The target is Ten1 from Schizosaccharomyces pombe.

Target sequence: MDSAKLIFINQINDCKDGQKLRFLGCVQSYKNGILRLIDGSSSVTCDVTVVLPDVSIQKHEWLNIVGRKRQDGIVDVLLIRSAVGINLPRYRQMVSERQKCD

Starting nanobody, numbered sequentially along its chain: QVQLQESGGGLVQPGGSLRLSCAASGFTFSDYIMSWVRQAPGEGREWVSDIFPGNGRTFYADSVKGRFTIARDNVKNTLYLLMDSLKSDDTAVYYCARVSRGIVDSDDLYDHWGQGTQVTVSS

Backbone model:
């Protein structure tokens, strides 16, 4: 199975064009199929037009995203999971540990 | 009932070409991201290509980039994979798969799969 690379938002710019990524982000804004996610001081713009045309998303909601990186740094989204109730410190530690084994 | 039916596979010599088709029914085909995924004997499934609805943005695995072309026909509800310059390493069952929409509770990217079509590249 094509596995998504597990990353933090601040690492997206280091990934190659078309790379399949998984990351967690907090909703800053959602308008016209464009989702802005943040994690600390880092942000990413996600195009969710094709996967969420009819569903509202609330500001400050945490989401788990799978998508493909564009050359311009926008992410074309493939999958959205709600991350309500996530333990952020534990999640961040898990990502860091997984990246050490890569 | 969502259905995906692949066709167009067969036996071809190295350097040859094939066009695979995937007939879709039971859903609004034009709304979905569609993928080709392949599986060689004794191997795991390998992602080949994605095509997005709307502007039709496409993505390819490095192993097929420049040789394969994904396309869709939203009038005929059909997904295509045009395969050129085929190599023995391309021998596999090729699956058409539909990417889920909405906010989901699962890590499964695909919610429906076709039954597959065999492509064999042999000299």

All structures and binding outcomes here are computed predictions, not measurements.

The first design makes the edit Ser100Lys in the binder's CDR3 loop, and the interface is predicted to become stronger. Both serine and lysine only graze target Val51 and Leu78, so the benefit may be indirect: binder Asp105 gains a backbone hydrogen bond to target Arg81, and binder Leu109 now rests against target Leu79. This design becomes the parent sequence, the best so far and the base for further edits.

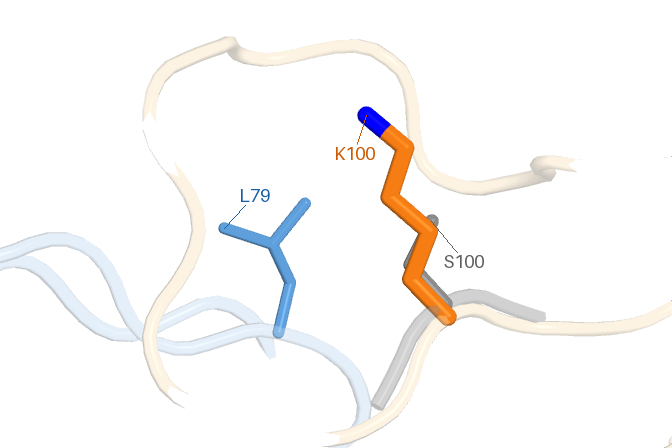
Ser100Lys near target Leu79, with the old side chain in gray, the new one in orange and the target in blue. The close-ups each come from a single predicted structure, whose polar contacts are dashed; the discussion ignores those that don't recur across predictions.

The binder with Gly102Phe, also in CDR3, should bind less avidly than the parent sequence. Phenylalanine keeps the backbone hydrogen bond to target Val51 and adds contact with target Pro53, but binder Asp105 loses its bond to target Arg81. Fitting a ring here may shift the rest of the loop. Glycine stays.

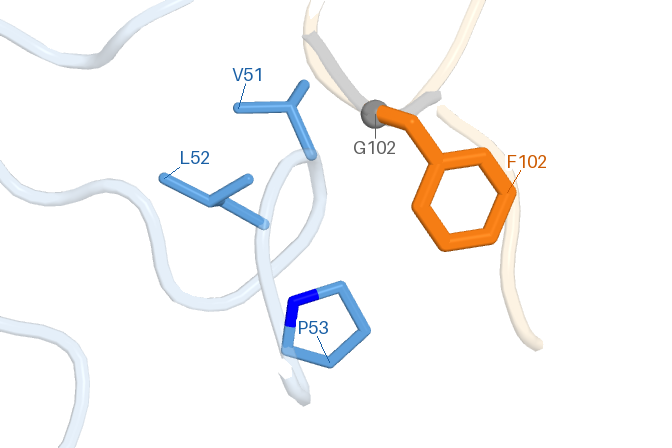
Gly102Phe beside target Val51, Leu52 and Pro53.

The predicted affinity of the CDR2 variant Arg57Gln is about the same as that of the parent sequence. Arginine forms a salt bridge with target Asp76 but lies against the like-charged target Arg70. Glutamine keeps the Arg70 contact while giving up both attraction and repulsion, which may cancel. The edit is not kept.

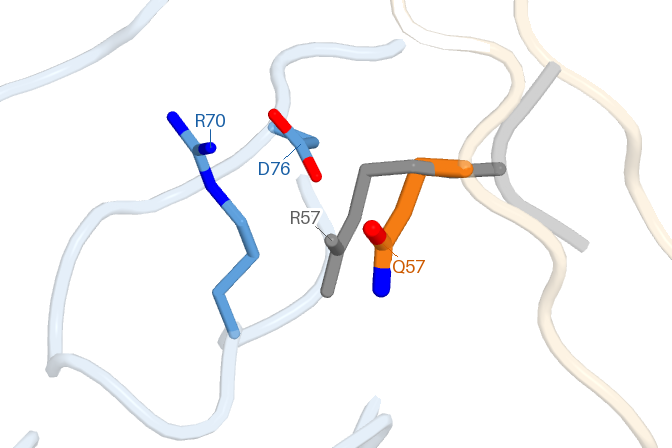
Arg57Gln with target Arg70 and Asp76.

Under Arg57Leu, the modelled interface becomes neither stronger nor weaker. Leucine hardly reaches target Arg70 or Asp76, so even the packing at this position appears dispensable. Arg57 remains.

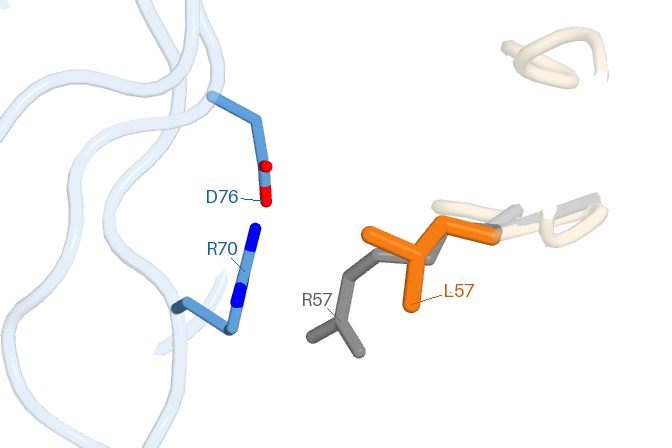
Arg57Leu with target Arg70 and Asp76.

With Val104Leu in CDR3, the binder is expected to bind more avidly than the parent sequence. Both residues lie against target Leu79 and pair backbone to backbone with target Ile80. Leucine reaches farther, but the unchanged contacts do not explain the gain. The edit is carried forward.

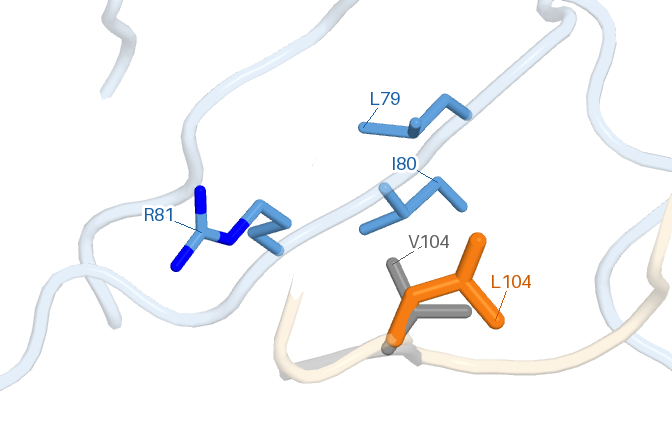
Val104Leu alongside target Leu79, Ile80 and Arg81.

For Phe59Tyr in CDR2, the computed affinity is higher than that of the parent sequence. The ring still sits against target Gly18, Arg68 and Asp76, and its new hydroxyl hydrogen-bonds to Asp76. The likely benefit is that a carboxylate gains a polar partner at no cost in packing. Tyr59 joins the parent sequence.

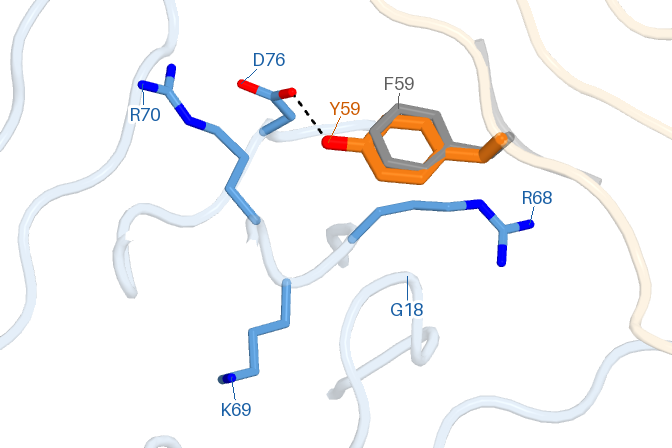
Phe59Tyr among target Gly18, Arg68 and Asp76.

Under Gly102Leu in CDR3, the interface is predicted to become much weaker. The backbone hydrogen bond to target Val51 disappears, and leucine only brushes the target in return. Binder Asp105 and Leu109 also lose their contacts with target Arg81 and Leu79, respectively. Together with the phenylalanine result, this suggests that the loop needs glycine's small size or backbone freedom. The edit is dropped.

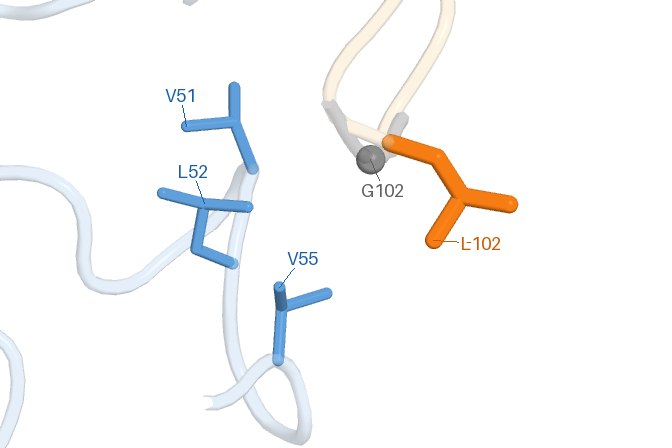
Gly102Leu near target Val51, Leu52 and Val55.

The binder with Leu104Tyr should bind less avidly than the parent sequence. Tyrosine holds the backbone bond to target Ile80 but no longer packs against target Leu79. Nearby, binder Gly102 loses its bond to target Val51, and binder Arg101 and Ile103 come away from target Pro53 and Leu52. The large ring probably displaces this stretch of CDR3, despite some new contacts elsewhere. Leucine stays.

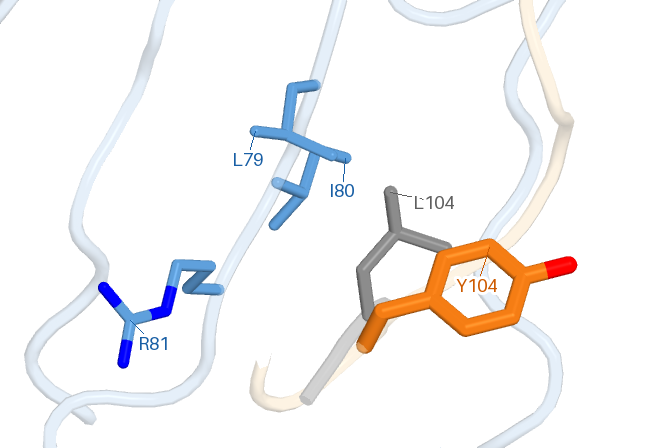
Leu104Tyr alongside target Leu79, Ile80 and Arg81.

The modelled affinity of the CDR3 variant Arg101Leu roughly matches that of the parent sequence. Arginine hydrogen-bonds to the backbone of target Val50 and leans on target Pro53, whereas leucine does neither. Those contacts may be worth little, or new packing between binder Arg45 and target Met1 may compensate. Arg101 is retained.

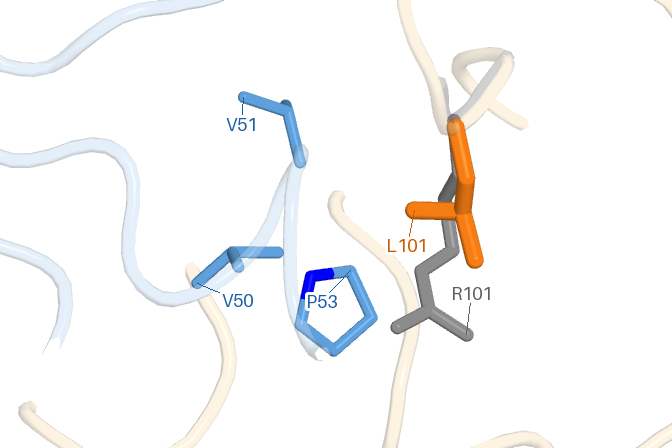
Arg101Leu near target Val50, Val51 and Pro53.

Under Asp105Asn in CDR3, the predicted interface is neither stronger nor weaker. The backbone hydrogen bond to target Arg81 survives removal of the negative charge, which suggests that the charge contributes little. The parent sequence is unchanged.

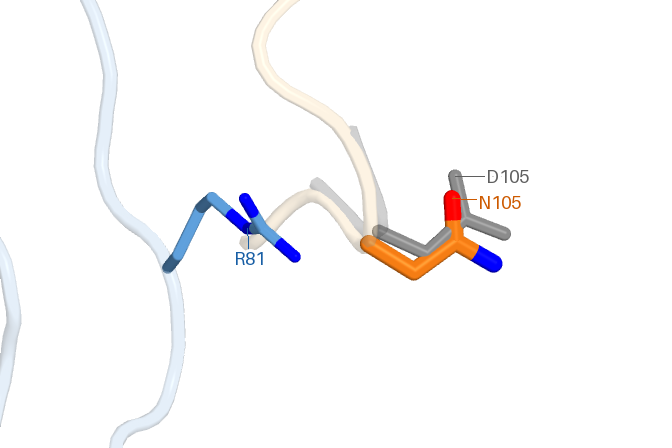
Asp105Asn beside target Arg81.

The binder with Asp105Gln should bind about as avidly as the parent sequence. The longer amide leaves the same backbone bond in place, and new contacts from binder Tyr110 and Trp113 to target Met1 bring no evident benefit. Asp105 stays.

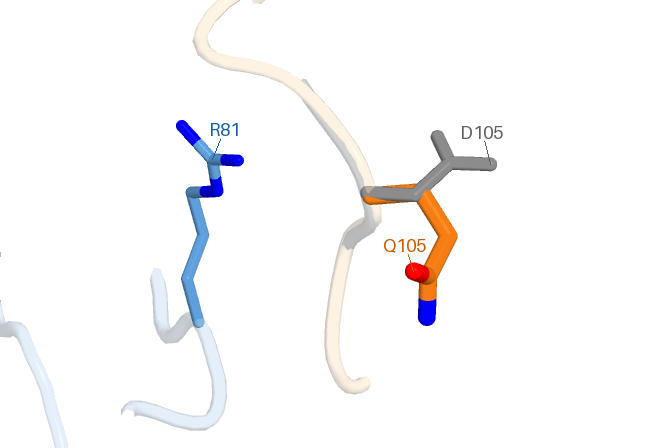
Asp105Gln beside target Arg81.

For Ile103Arg in CDR3, the computed affinity is about that of the parent sequence. Isoleucine nestles among target Leu52, Val55, Ile80 and Arg81. Arginine keeps only Leu52 of these, but forms a salt bridge with target Glu61 and hydrogen bonds to target Ser82 and the backbone of target Ser56. Polar gains seem to offset lost packing, and the edit is not adopted.

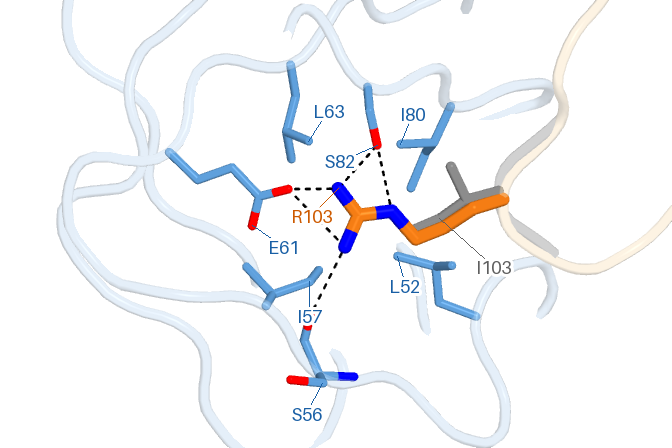
Ile103Arg among target Leu52, Ser56, Glu61, Ile80 and Ser82.

Under Asp50Gln in CDR2, the interface is expected to stay about as strong. A salt bridge to target Arg68 gives way to a hydrogen bond, plus packing against target Arg68 and Leu78. A neutral polar partner apparently serves this arginine as well as a charged one. Asp50 remains.

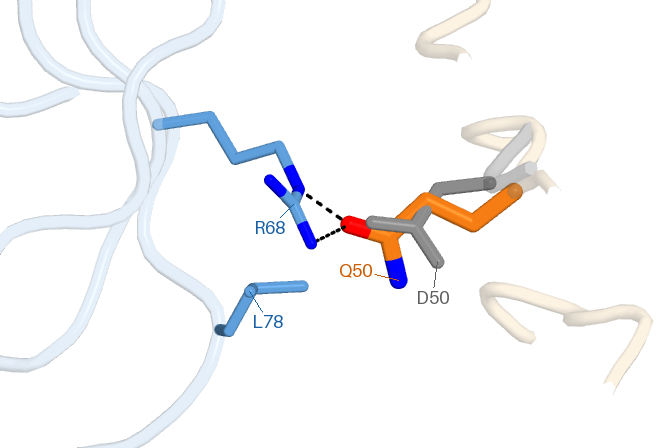
Asp50Gln with target Arg68 and Leu78.

The binder with Leu104Ile is predicted to bind less avidly than the parent sequence. The isomer keeps the contacts with target Leu79 and Ile80, yet binder Arg101 leaves target Pro53 and binder Asp105 loses its bond to target Arg81. The cost may therefore arise elsewhere in the loop. The edit is discarded.

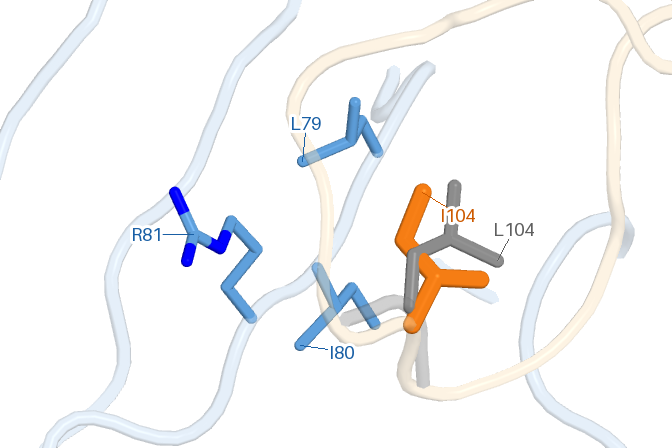
Leu104Ile alongside target Leu79, Ile80 and Arg81.

The CDR3 variant Asp107Trp has about the same modelled affinity as the parent sequence. Aspartate forms salt bridges with target Arg22 and Arg81, while tryptophan spreads across both arginines and target Asn64, Val66 and Leu79. This broad packing may balance the loss of the bridges and of binder Asp105's backbone bond. Asp107 is retained.

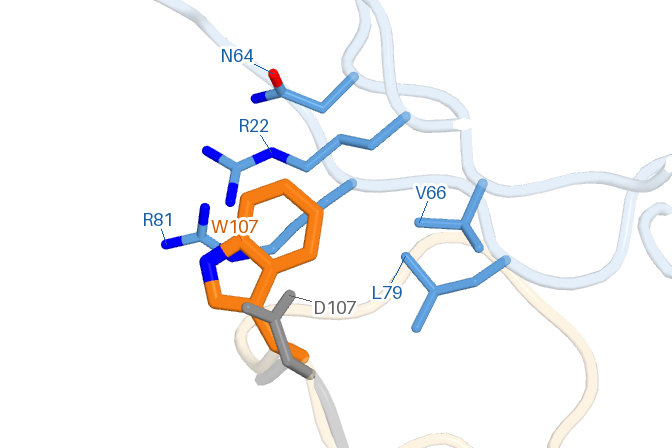
Asp107Trp among target Arg22, Asn64, Val66, Leu79 and Arg81.

Under Ile103His, the computed interface becomes weaker. Histidine touches target Val55 and Ile80 but loses Leu52 and Arg81, and binder Asp105 and Leu109 also lose contacts. Unlike arginine, it forms no new polar bonds, which probably leaves the lost packing uncompensated. Isoleucine stays.

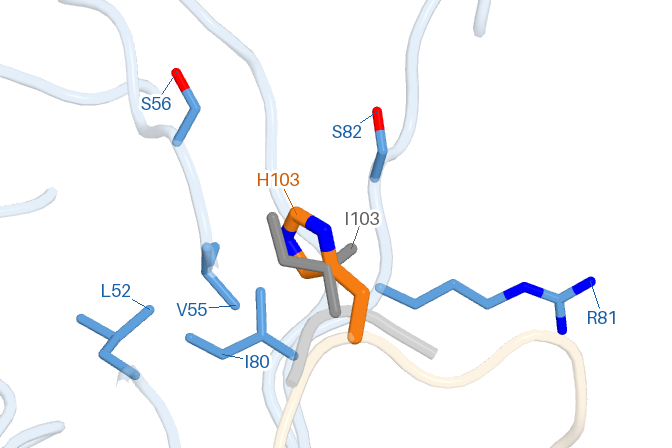
Ile103His among target Leu52, Val55, Ile80 and Arg81.

The binder with Asp105Lys should bind about as avidly as the parent sequence. Even with the charge reversed, the bond to target Arg81 persists, as suits an interaction made through the backbone. The edit is not kept.

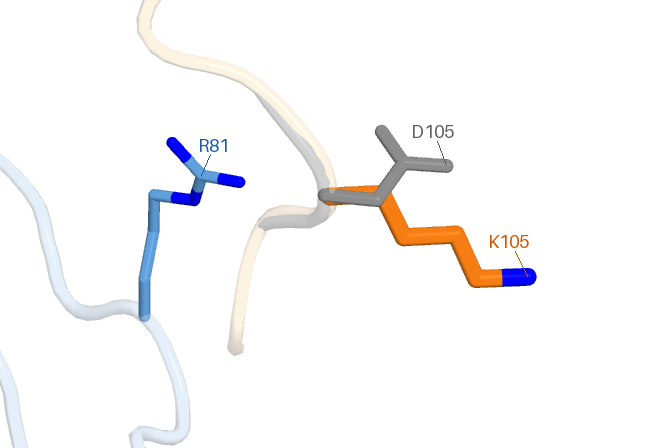
Asp105Lys beside target Arg81.

The predicted affinity of the Leu104Thr variant is about level with that of the parent sequence. Threonine preserves the contacts with target Leu79 and Ile80, and binder Asp107 gains packing against target Arg81. Threonine is polar and branches at the beta carbon like valine and isoleucine, so neither hydrophobicity nor branching alone explains this position. Leu104 remains.

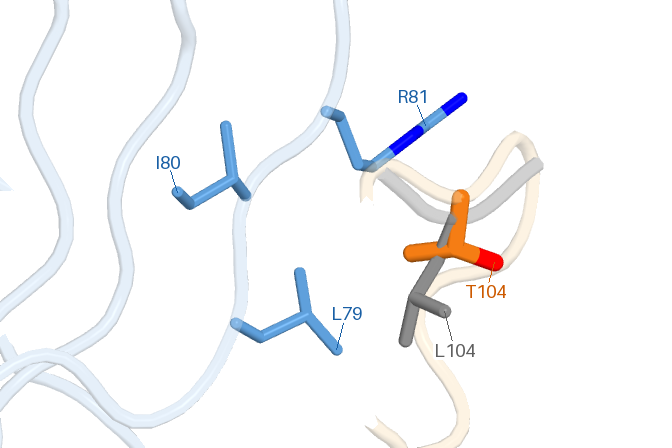
Leu104Thr alongside target Leu79, Ile80 and Arg81.

The best design overall combines Ser100Lys, Val104Leu and Phe59Tyr. It is predicted to bind far better than the starting nanobody, and its interface is modelled with confidence.

Final sequence: QVQLQESGGGLVQPGGSLRLSCAASGFTFSDYIMSWVRQAPGEGREWVSDIFPGNGRTYYADSVKGRFTIARDNVKNTLYLLMDSLKSDDTAVYYCARVKRGILDSDDLYDHWGQGTQVTVSS

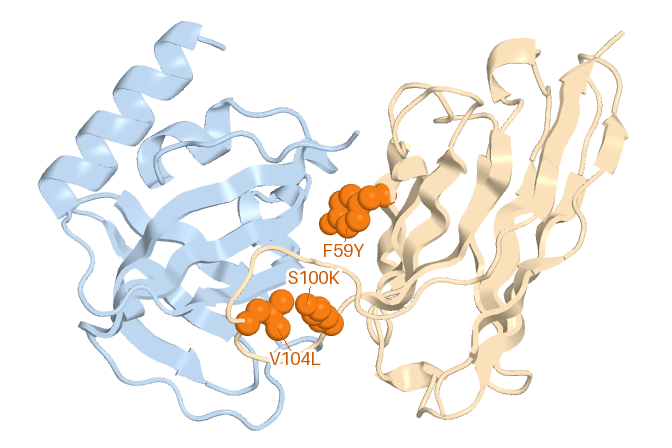
The final complex, with Ten1 in pale blue, the binder in pale orange, and binder Tyr59, Lys100 and Leu104 as orange spheres.

Against Ten1, the predictions favor a CDR3 whose backbone at positions 102, 104 and 105 hydrogen-bonds to target Val51, Ile80 and Arg81. That loop does best with glycine at 102, leucine or threonine at 104 against target Leu79, and lysine over serine at 100. Position 103 needs either isoleucine's nonpolar packing around target Leu52, Val55 and Ile80 or arginine's compensating polar bonds. In CDR2, tyrosine is favored at 59, where it both packs and bonds to target Asp76.

Binder positions 50, 57, 101, 105 and 107 tolerate the replacements tried without improving, so none of the salt bridges tested appears essential on its own. The predictions disfavor bulky residues at 102, histidine at 103, and valine, isoleucine or tyrosine at 104. Most of these choices cost contacts at neighboring residues, so a side chain is best judged by how the whole loop sits around it.